The target was a TOG domain sequence from a eumetazoan protein of the XMAP215/Dis1/CLASP family, whose members regulate microtubule dynamics. The site was a largely helical surface of hydrophobic side chains interspersed with charged ones, and the binder was a 122-residue nanobody. All structures and outcomes described here were computed, and none was tested experimentally.

Target sequence: MAEEVDFNKLPLEERVQHKVWKARVSGYEGCVKHFKTIDDENSNEFSKYVSLLKKFVVDSNAVAQEKGLDAVLTFVECASPTISGRY

Starting nanobody: QVQLQESGGGLVQAGGSLRLSCAASGTLSNIVLMGWYRQAPGKERELVASIISRRLAIYADSVKGRFTISRDNAKNTVYLQMNSLKPEDTAVYYCAVIRRVRTPGRPIYQYWGQGTQVTVSS

Predicted complex (target, then binder):
């Protein structure tokens, strides 16, 4: 385990908004895993991320943008249509 | 291969409205995103609005409340209704489609239209 920076120890919400793009990639990958572990499609955990999704798809780093899109697609697959179908 | 045909751009006065259309044709299976980006002179291309998985609409903060994205699934056409236009909305608007193919590594293919100019005069 590296002593310099371990983004995996930061909360997911912090990682996906981090100024360092590698931290954002870690956050997006963590969101993919997190969303897949939630049994209840109506869970408030999904609602917690709704306002952040627009940041996921506009990431300025090309690698992070692809991972952010993965997280949004996973969100849409896992969350209730009531939550994911909001416009 | 996906082909995108854009229409609806033009010159309009501030406060006016325009409606952009983008018809998609070709290989349309596994489309996961249809939307609009824009690029103003001297700036990077930015997301304006997108529909993900036919359900979730996402907007840039600068256009929320003024622009509405919608989709006609039967025609594979996405629309951008632009109201209360401002001079800072002046840009080339690009239709974009993203497909996710079923291959190792989860490849994503992004397709772009040729762009349509929107000019908002004061």

Residues are numbered sequentially along each chain, not by an antibody scheme. At the start, the binder's CDR2 lay against target Leu53, Lys54, Val72, Val76, Ser84 and Tyr87. From CDR3, Arg100 formed a salt bridge with target Asp70 and Ile108 touched target Leu69, while CDR1 Val32 met target Leu73 and framework Leu47 met target Val58. All mutations were in the binder, and each mutant was compared with its parent, the best design up to that point.

## Mutant 1: R54N, A57T, I58L

The combination of R54N, A57T and I58L in CDR2 likely left binding unchanged. Asn54 lost the backbone hydrogen bond that Arg54 had made to target Tyr87, while Thr57 rested on that tyrosine as alanine had. Leu58 kept target Leu53 and Lys54 and also reached Val57. The loss and gain may have offset each other, and the parent was retained.

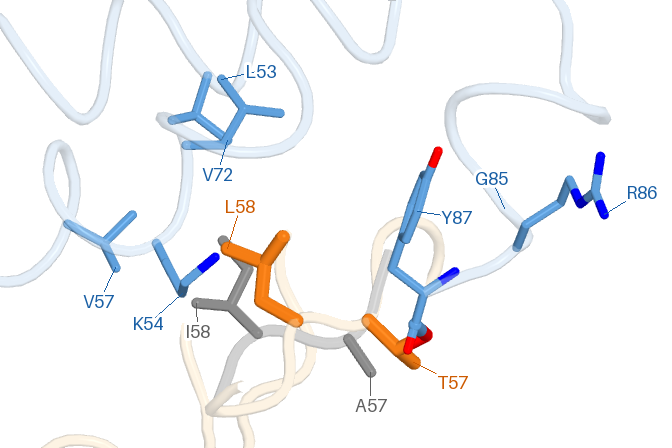
I58L and A57T near target Leu53, Lys54, Val57 and Tyr87, with old side chains in gray, new ones in orange and target residues in blue. Each close-up shows one of several predicted models, with close polar atoms joined by dashes; the text counts only contacts that most of the models share.

## Mutant 2: R55L, L56T, R106F

Carrying R55L, L56T and R106F, the nanobody was predicted to bind more weakly than the parent. It could not be placed reliably on the target. In the parent, CDR2 Arg55 had lain against target Val76 and hydrogen-bonded to its backbone, Leu56 had covered target Val76 and Ser84, and CDR3 Arg106 had made no lasting contact. A smaller, more polar residue at 56 may have weakened this patch, although no mutation was isolated.

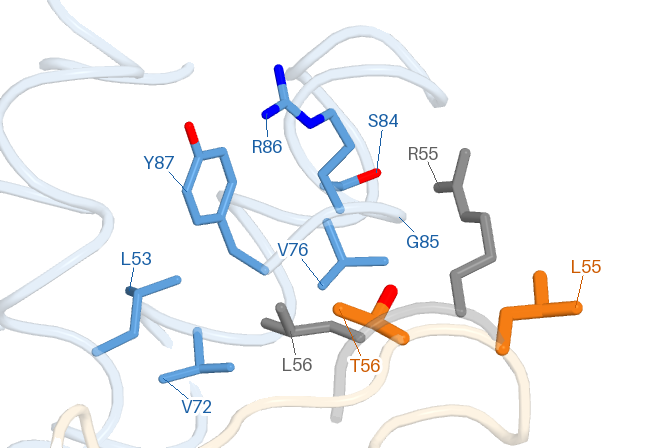
R55L and L56T near target Val76, Ser84 and Tyr87.

## Mutant 3: Y59F

The Y59F variant showed neither gain nor loss in predicted binding. Tyrosine and phenylalanine at this CDR2 position both only grazed target Lys54, suggesting that the hydroxyl contributed little.

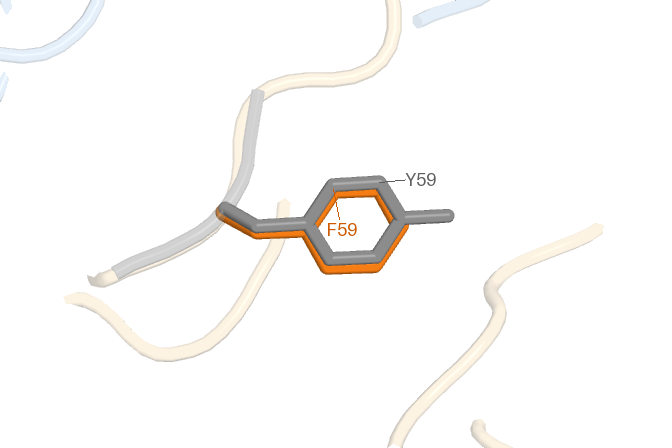
Y59F, with no target residue close enough to be drawn.

## Mutant 4: L33V, S53V, L56N, I58F

For L33V, S53V, L56N and I58F together, the prediction was weaker binding. No dependable complex emerged. CDR1 Leu33 had made no stable contact in the parent, and CDR2 Ser53 had only brushed target Leu73 and Val76. The other mutations struck established contacts, putting a polar amide where Leu56 had met target Val76 and a bulky ring where Ile58 had met target Leu53 and Lys54. Either could plausibly have disturbed the fit.

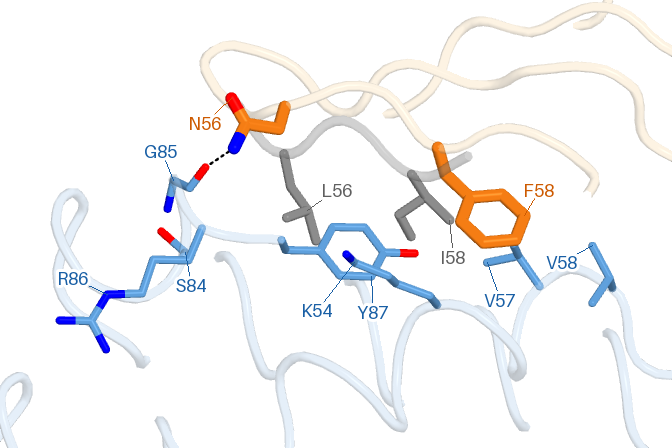
L56N and I58F near target Lys54, Val57, Ser84 and Tyr87.

## Mutant 5: S53E, R54Q, R55I, I108L

With S53E, R54Q, R55I and I108L, the nanobody probably bound no differently from the parent. In CDR2, Glu53 made firmer contact with target Leu73 than serine had, while Gln54 lost the hydrogen bond to target Tyr87. Ile55 gave up arginine's hydrogen bond to target Val76 but still packed there, and its backbone bonded to that of Tyr87. CDR3 Leu108 added target Glu66 to the existing Leu69 contact. Neither CDR2 arginine appeared indispensable in this combination, which was not carried forward.

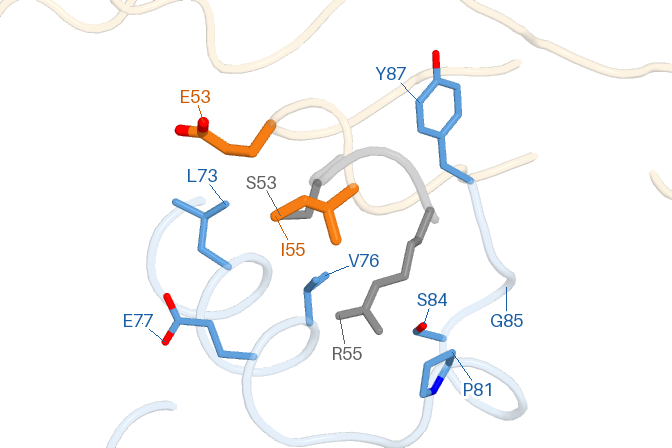
R55I and S53E near target Leu73, Val76, Glu77 and Tyr87.

## Mutant 6: V32L, I51L, Y59T

The V32L, I51L, Y59T variant was predicted to bind worse and was dropped. Its position on the target was uncertain. CDR1 Val32 and CDR2 Ile51 had contacted target Leu73 and Tyr87, respectively, and Tyr59 had lain at the edge of target Lys54. Altered branching at 32 or 51, or loss of the ring at 59, could have been responsible.

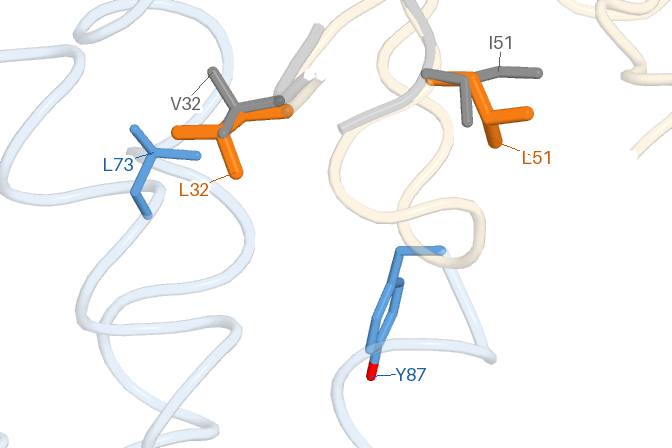
V32L and I51L near target Leu73 and Tyr87.

## Mutant 7: I108W

For I108W alone, the likely result was no change in binding. The larger CDR3 side chain kept isoleucine's contact with target Leu69 and extended to Glu66, much as leucine had in mutant 5. The added bulk was accommodated without evident benefit, and the parent stood.

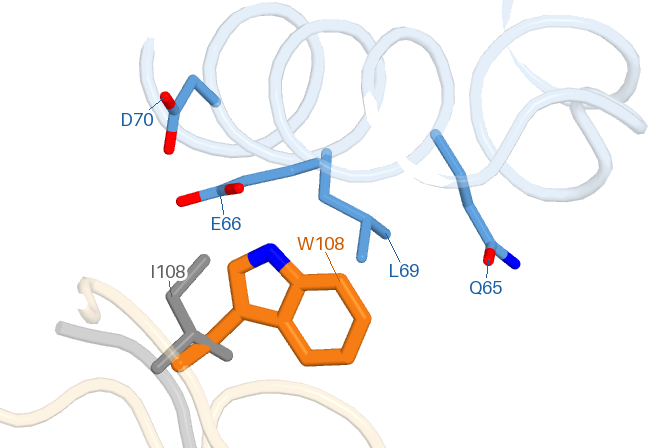
I108W near target Gln65, Glu66, Leu69 and Asp70.

## Mutant 8: I52V, I58L, Y59F, R106P

Carrying I52V, I58L, Y59F and R106P, the nanobody was probably a stronger binder, and it became the parent. In CDR2, Val52 preserved the contact with target Val72, and Leu58 added target Val57 to Leu53 and Lys54. Phe59 now packed against target Tyr87, whereas tyrosine had merely skimmed Lys54. Pro106, like arginine, made no steady contact, though it may have stiffened CDR3. Neither I58L in mutant 1 nor Y59F alone had brought a gain, so the improvement could not be assigned to one mutation.

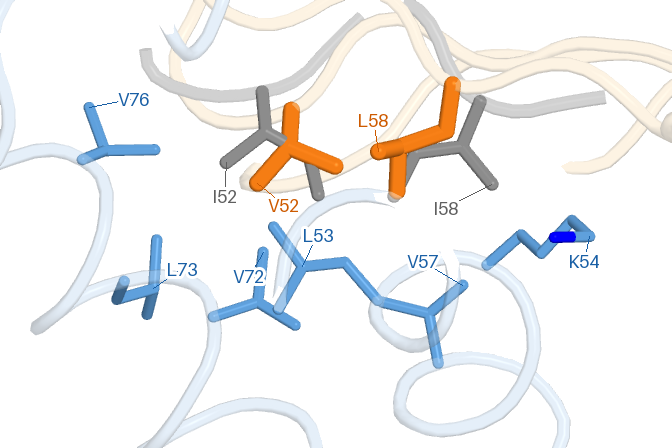
I58L and I52V near target Leu53, Lys54, Val57 and Val72.

## Mutant 9: V32I

The V32I variant was predicted to bind about as well as the parent and was not kept. CDR1 Val32 now lay on target Leu69, and the longer isoleucine reached Leu73 as well. Binder Arg55 gained a hydrogen bond to target Ser84 and Ile98 settled on target Leu69, but Ile108 lost target Glu66. These shifts apparently brought no net advantage.

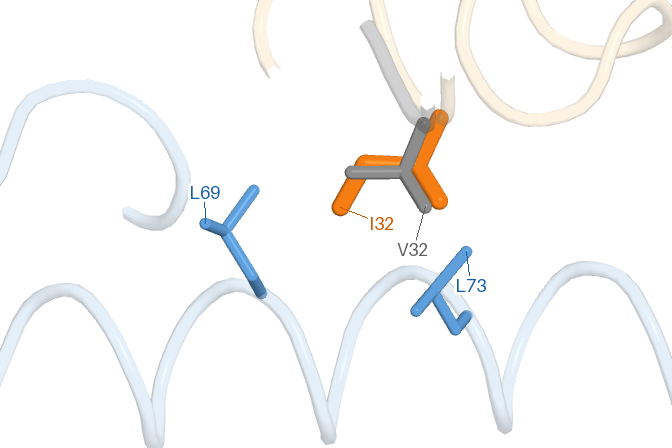
V32I near target Leu69 and Leu73.

## Mutant 10: F59Y, I98L, R100M

The computed result for F59Y, I98L and R100M was poorer binding. No trustworthy binding mode was obtained. In the parent, Phe59 had packed on target Tyr87, CDR3 Ile98 had lightly touched target Val57, Gln65 and Leu69, and Arg100 had paired with target Asp70. Uncharged methionine could not form that salt bridge, a plausible cause that could not be separated from the other mutations.

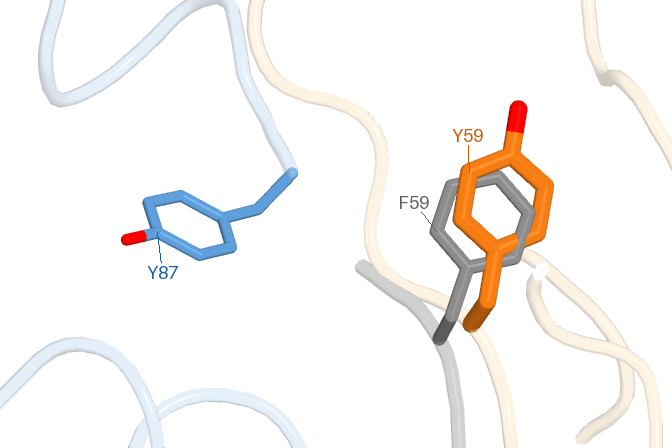
F59Y near target Tyr87.

## Mutant 11: L28T, P107K, I108W

With L28T, P107K and I108W, the nanobody was predicted to bind far more strongly, and it replaced the parent. In CDR3, Lys107 formed a salt bridge with target Glu66, which proline had simply rested against. Trp108 kept isoleucine's contacts with target Glu66 and Leu69, reached Leu73, and hydrogen-bonded to Asp70 and the Glu66 backbone. CDR1 position 28 made no stable contact before or after.

Elsewhere, binder Leu33, Val52 and Leu56 gained target Leu69, Val76 and Phe75, respectively, while Val32 lost target Leu69 and Leu58 lost target Val57. A positive charge and a hydrogen-bonding aromatic ring seemed well matched to this acidic and hydrophobic stretch. Because I108W alone had been neutral in the starting design, any benefit from it probably depended on the accompanying or earlier mutations.

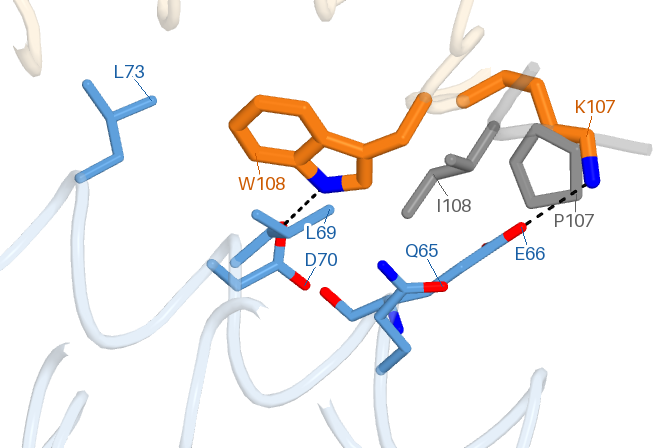
I108W and P107K near target Glu66, Leu69, Asp70 and Leu73.

## Mutant 12: S53L

The S53L variant was predicted to bind better and was kept as the parent. Leucine at this CDR2 position touched target Leu73 and Val76 only lightly, as serine had, so the contacts did not explain the gain. A nonpolar side chain may simply have suited these neighbors better.

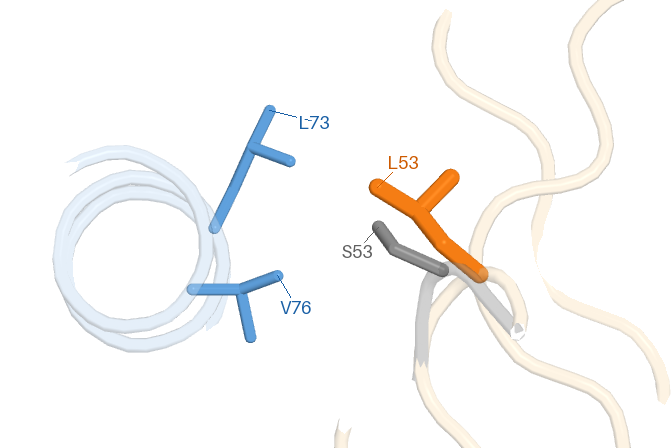
S53L near target Leu73 and Val76.

## Mutant 13: L33T

For L33T, the prediction was weaker binding. CDR1 Leu33 had by now come to span target Val57 and Leu69, and the shorter, polar threonine held neither. Binder Leu53 moved into closer contact with target Leu73 and Val76, but apparently did not compensate. Hydrophobic reach at position 33 therefore seemed important.

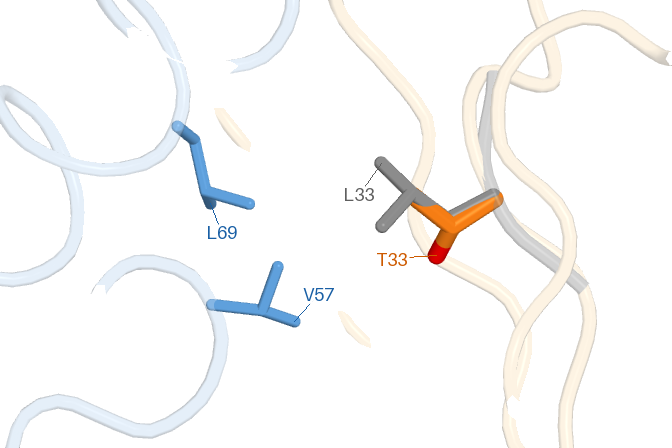
L33T near target Val57 and Leu69.

## Mutant 14: R55D

Carrying R55D, the nanobody was probably a far weaker binder than the parent. Arg55 had packed on target Val76 and hydrogen-bonded to its backbone, whereas aspartate did neither and met target Pro81 instead. Binder Leu33, Leu56 and Ala57 lost target Leu69, Phe75 and Tyr87, respectively, although Val32 gained target Leu73 and binder Leu53 gained target Leu73 and Val76. Since isoleucine had been tolerated in mutant 5, the likely problem was less the missing positive charge than the lost Val76 packing and a carboxylate near target Glu77.

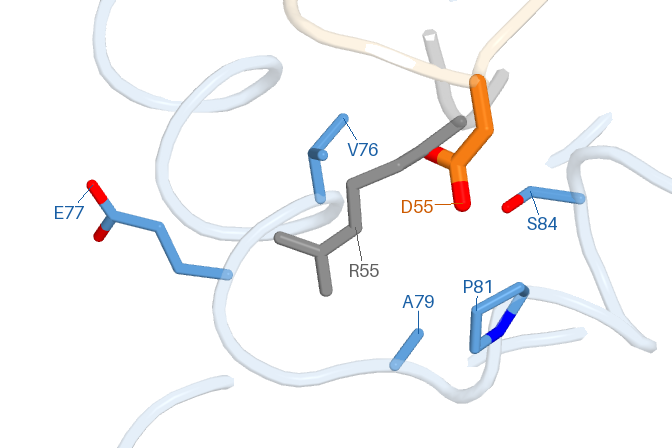
R55D near target Val76, Glu77, Pro81 and Ser84.

## Mutant 15: A57S, V101I, T103S

The A57S, V101I, T103S variant offered no predicted gain or loss, and the parent was retained. CDR2 Ser57 traded alanine's packing on target Tyr87 for glancing contacts with Ser84 and Tyr87, while binder Leu53 closed on target Val76. CDR3 positions 101 and 103 had no steady partner in either form, consistent with their tolerating conservative changes.

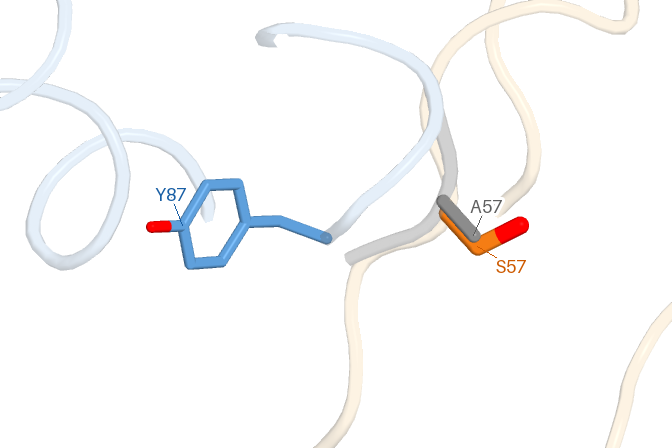
A57S near target Tyr87.

## Mutant 16: L33F, L58I, F59I, R100Y

For L33F, L58I, F59I and R100Y, the prediction was much weaker binding. Phe33 kept target Val57 but lost Leu69, and Ile58 kept target Lys54 but lost Leu53. Ile59 left target Tyr87 and barely reached Lys54. Tyr100 lay on target Leu73, as Arg100 did in this parent. Binder Leu56 also lost target Phe75, and the salt bridge from Lys107 to target Glu66 disappeared. The damage was spread across the interface and could not be traced to one mutation.

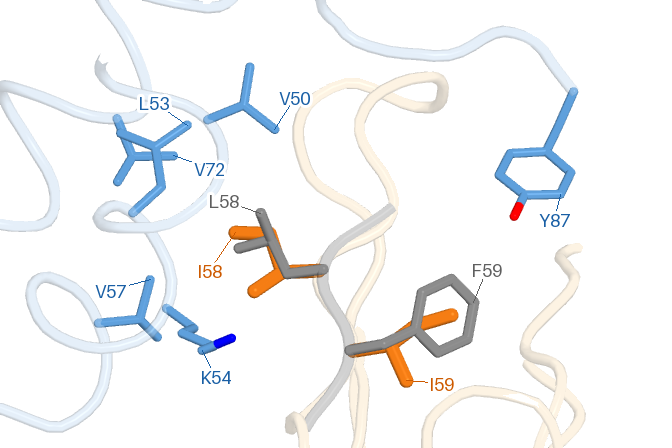
L58I and F59I near target Leu53, Lys54, Val57 and Tyr87.

## The final design and the target's preferences

The best design was mutant 12, which carried L28T, I52V, S53L, I58L, Y59F, R106P, P107K and I108W. It was predicted to bind far better than the starting nanobody, with a confidently modelled interface.

Final sequence: QVQLQESGGGLVQAGGSLRLSCAASGTTSNIVLMGWYRQAPGKERELVASIVLRRLALFADSVKGRFTISRDNAKNTVYLQMNSLKPEDTAVYYCAVIRRVRTPGPKWYQYWGQGTQVTVSS

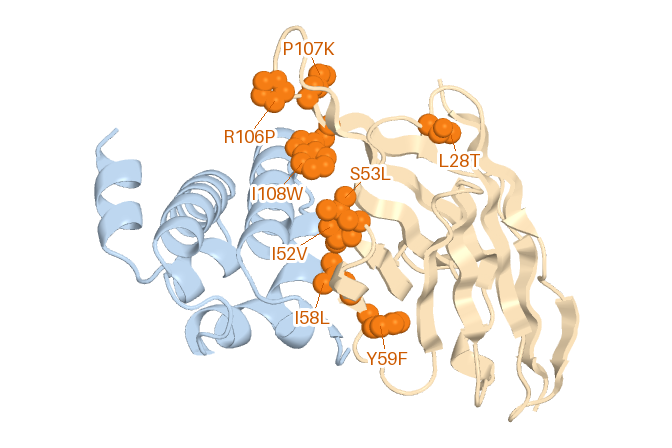
The final complex, with the target in pale blue, the binder in pale orange and side chains that differ from the start as orange spheres.

The predictions favored broad hydrophobic coverage with complementary charges alongside it. In CDR2, this meant binder Val52 on target Val72 and Val76, Leu56 on target Phe75, Val76 and Ser84, Leu58 on target Leu53 and Lys54, and Ala57 and aromatic Phe59 on target Tyr87. Leucine was preferred to serine at binder position 53, and position 55 appeared to need a side chain able to pack on target Val76. CDR1 Leu33 bridged target Val57 and Leu69, while framework Tyr37 and Leu47 covered target Val58 and Asp61 paired with target Lys54.

In CDR3, the favored arrangement combined positively charged Lys107 at target Glu66 with Trp108, which lay across target Leu69 and Leu73 and hydrogen-bonded to Asp70. Binder Ile98 and Arg100 added packing on target Leu69 and Leu73, respectively. The predictions argued most directly against aspartate at binder position 55 and a short polar residue at 33. Less certainly, because these mutations were tested only in groups, they also disfavored polar residues at 56, loss of the ring at 59 and replacement of Arg100.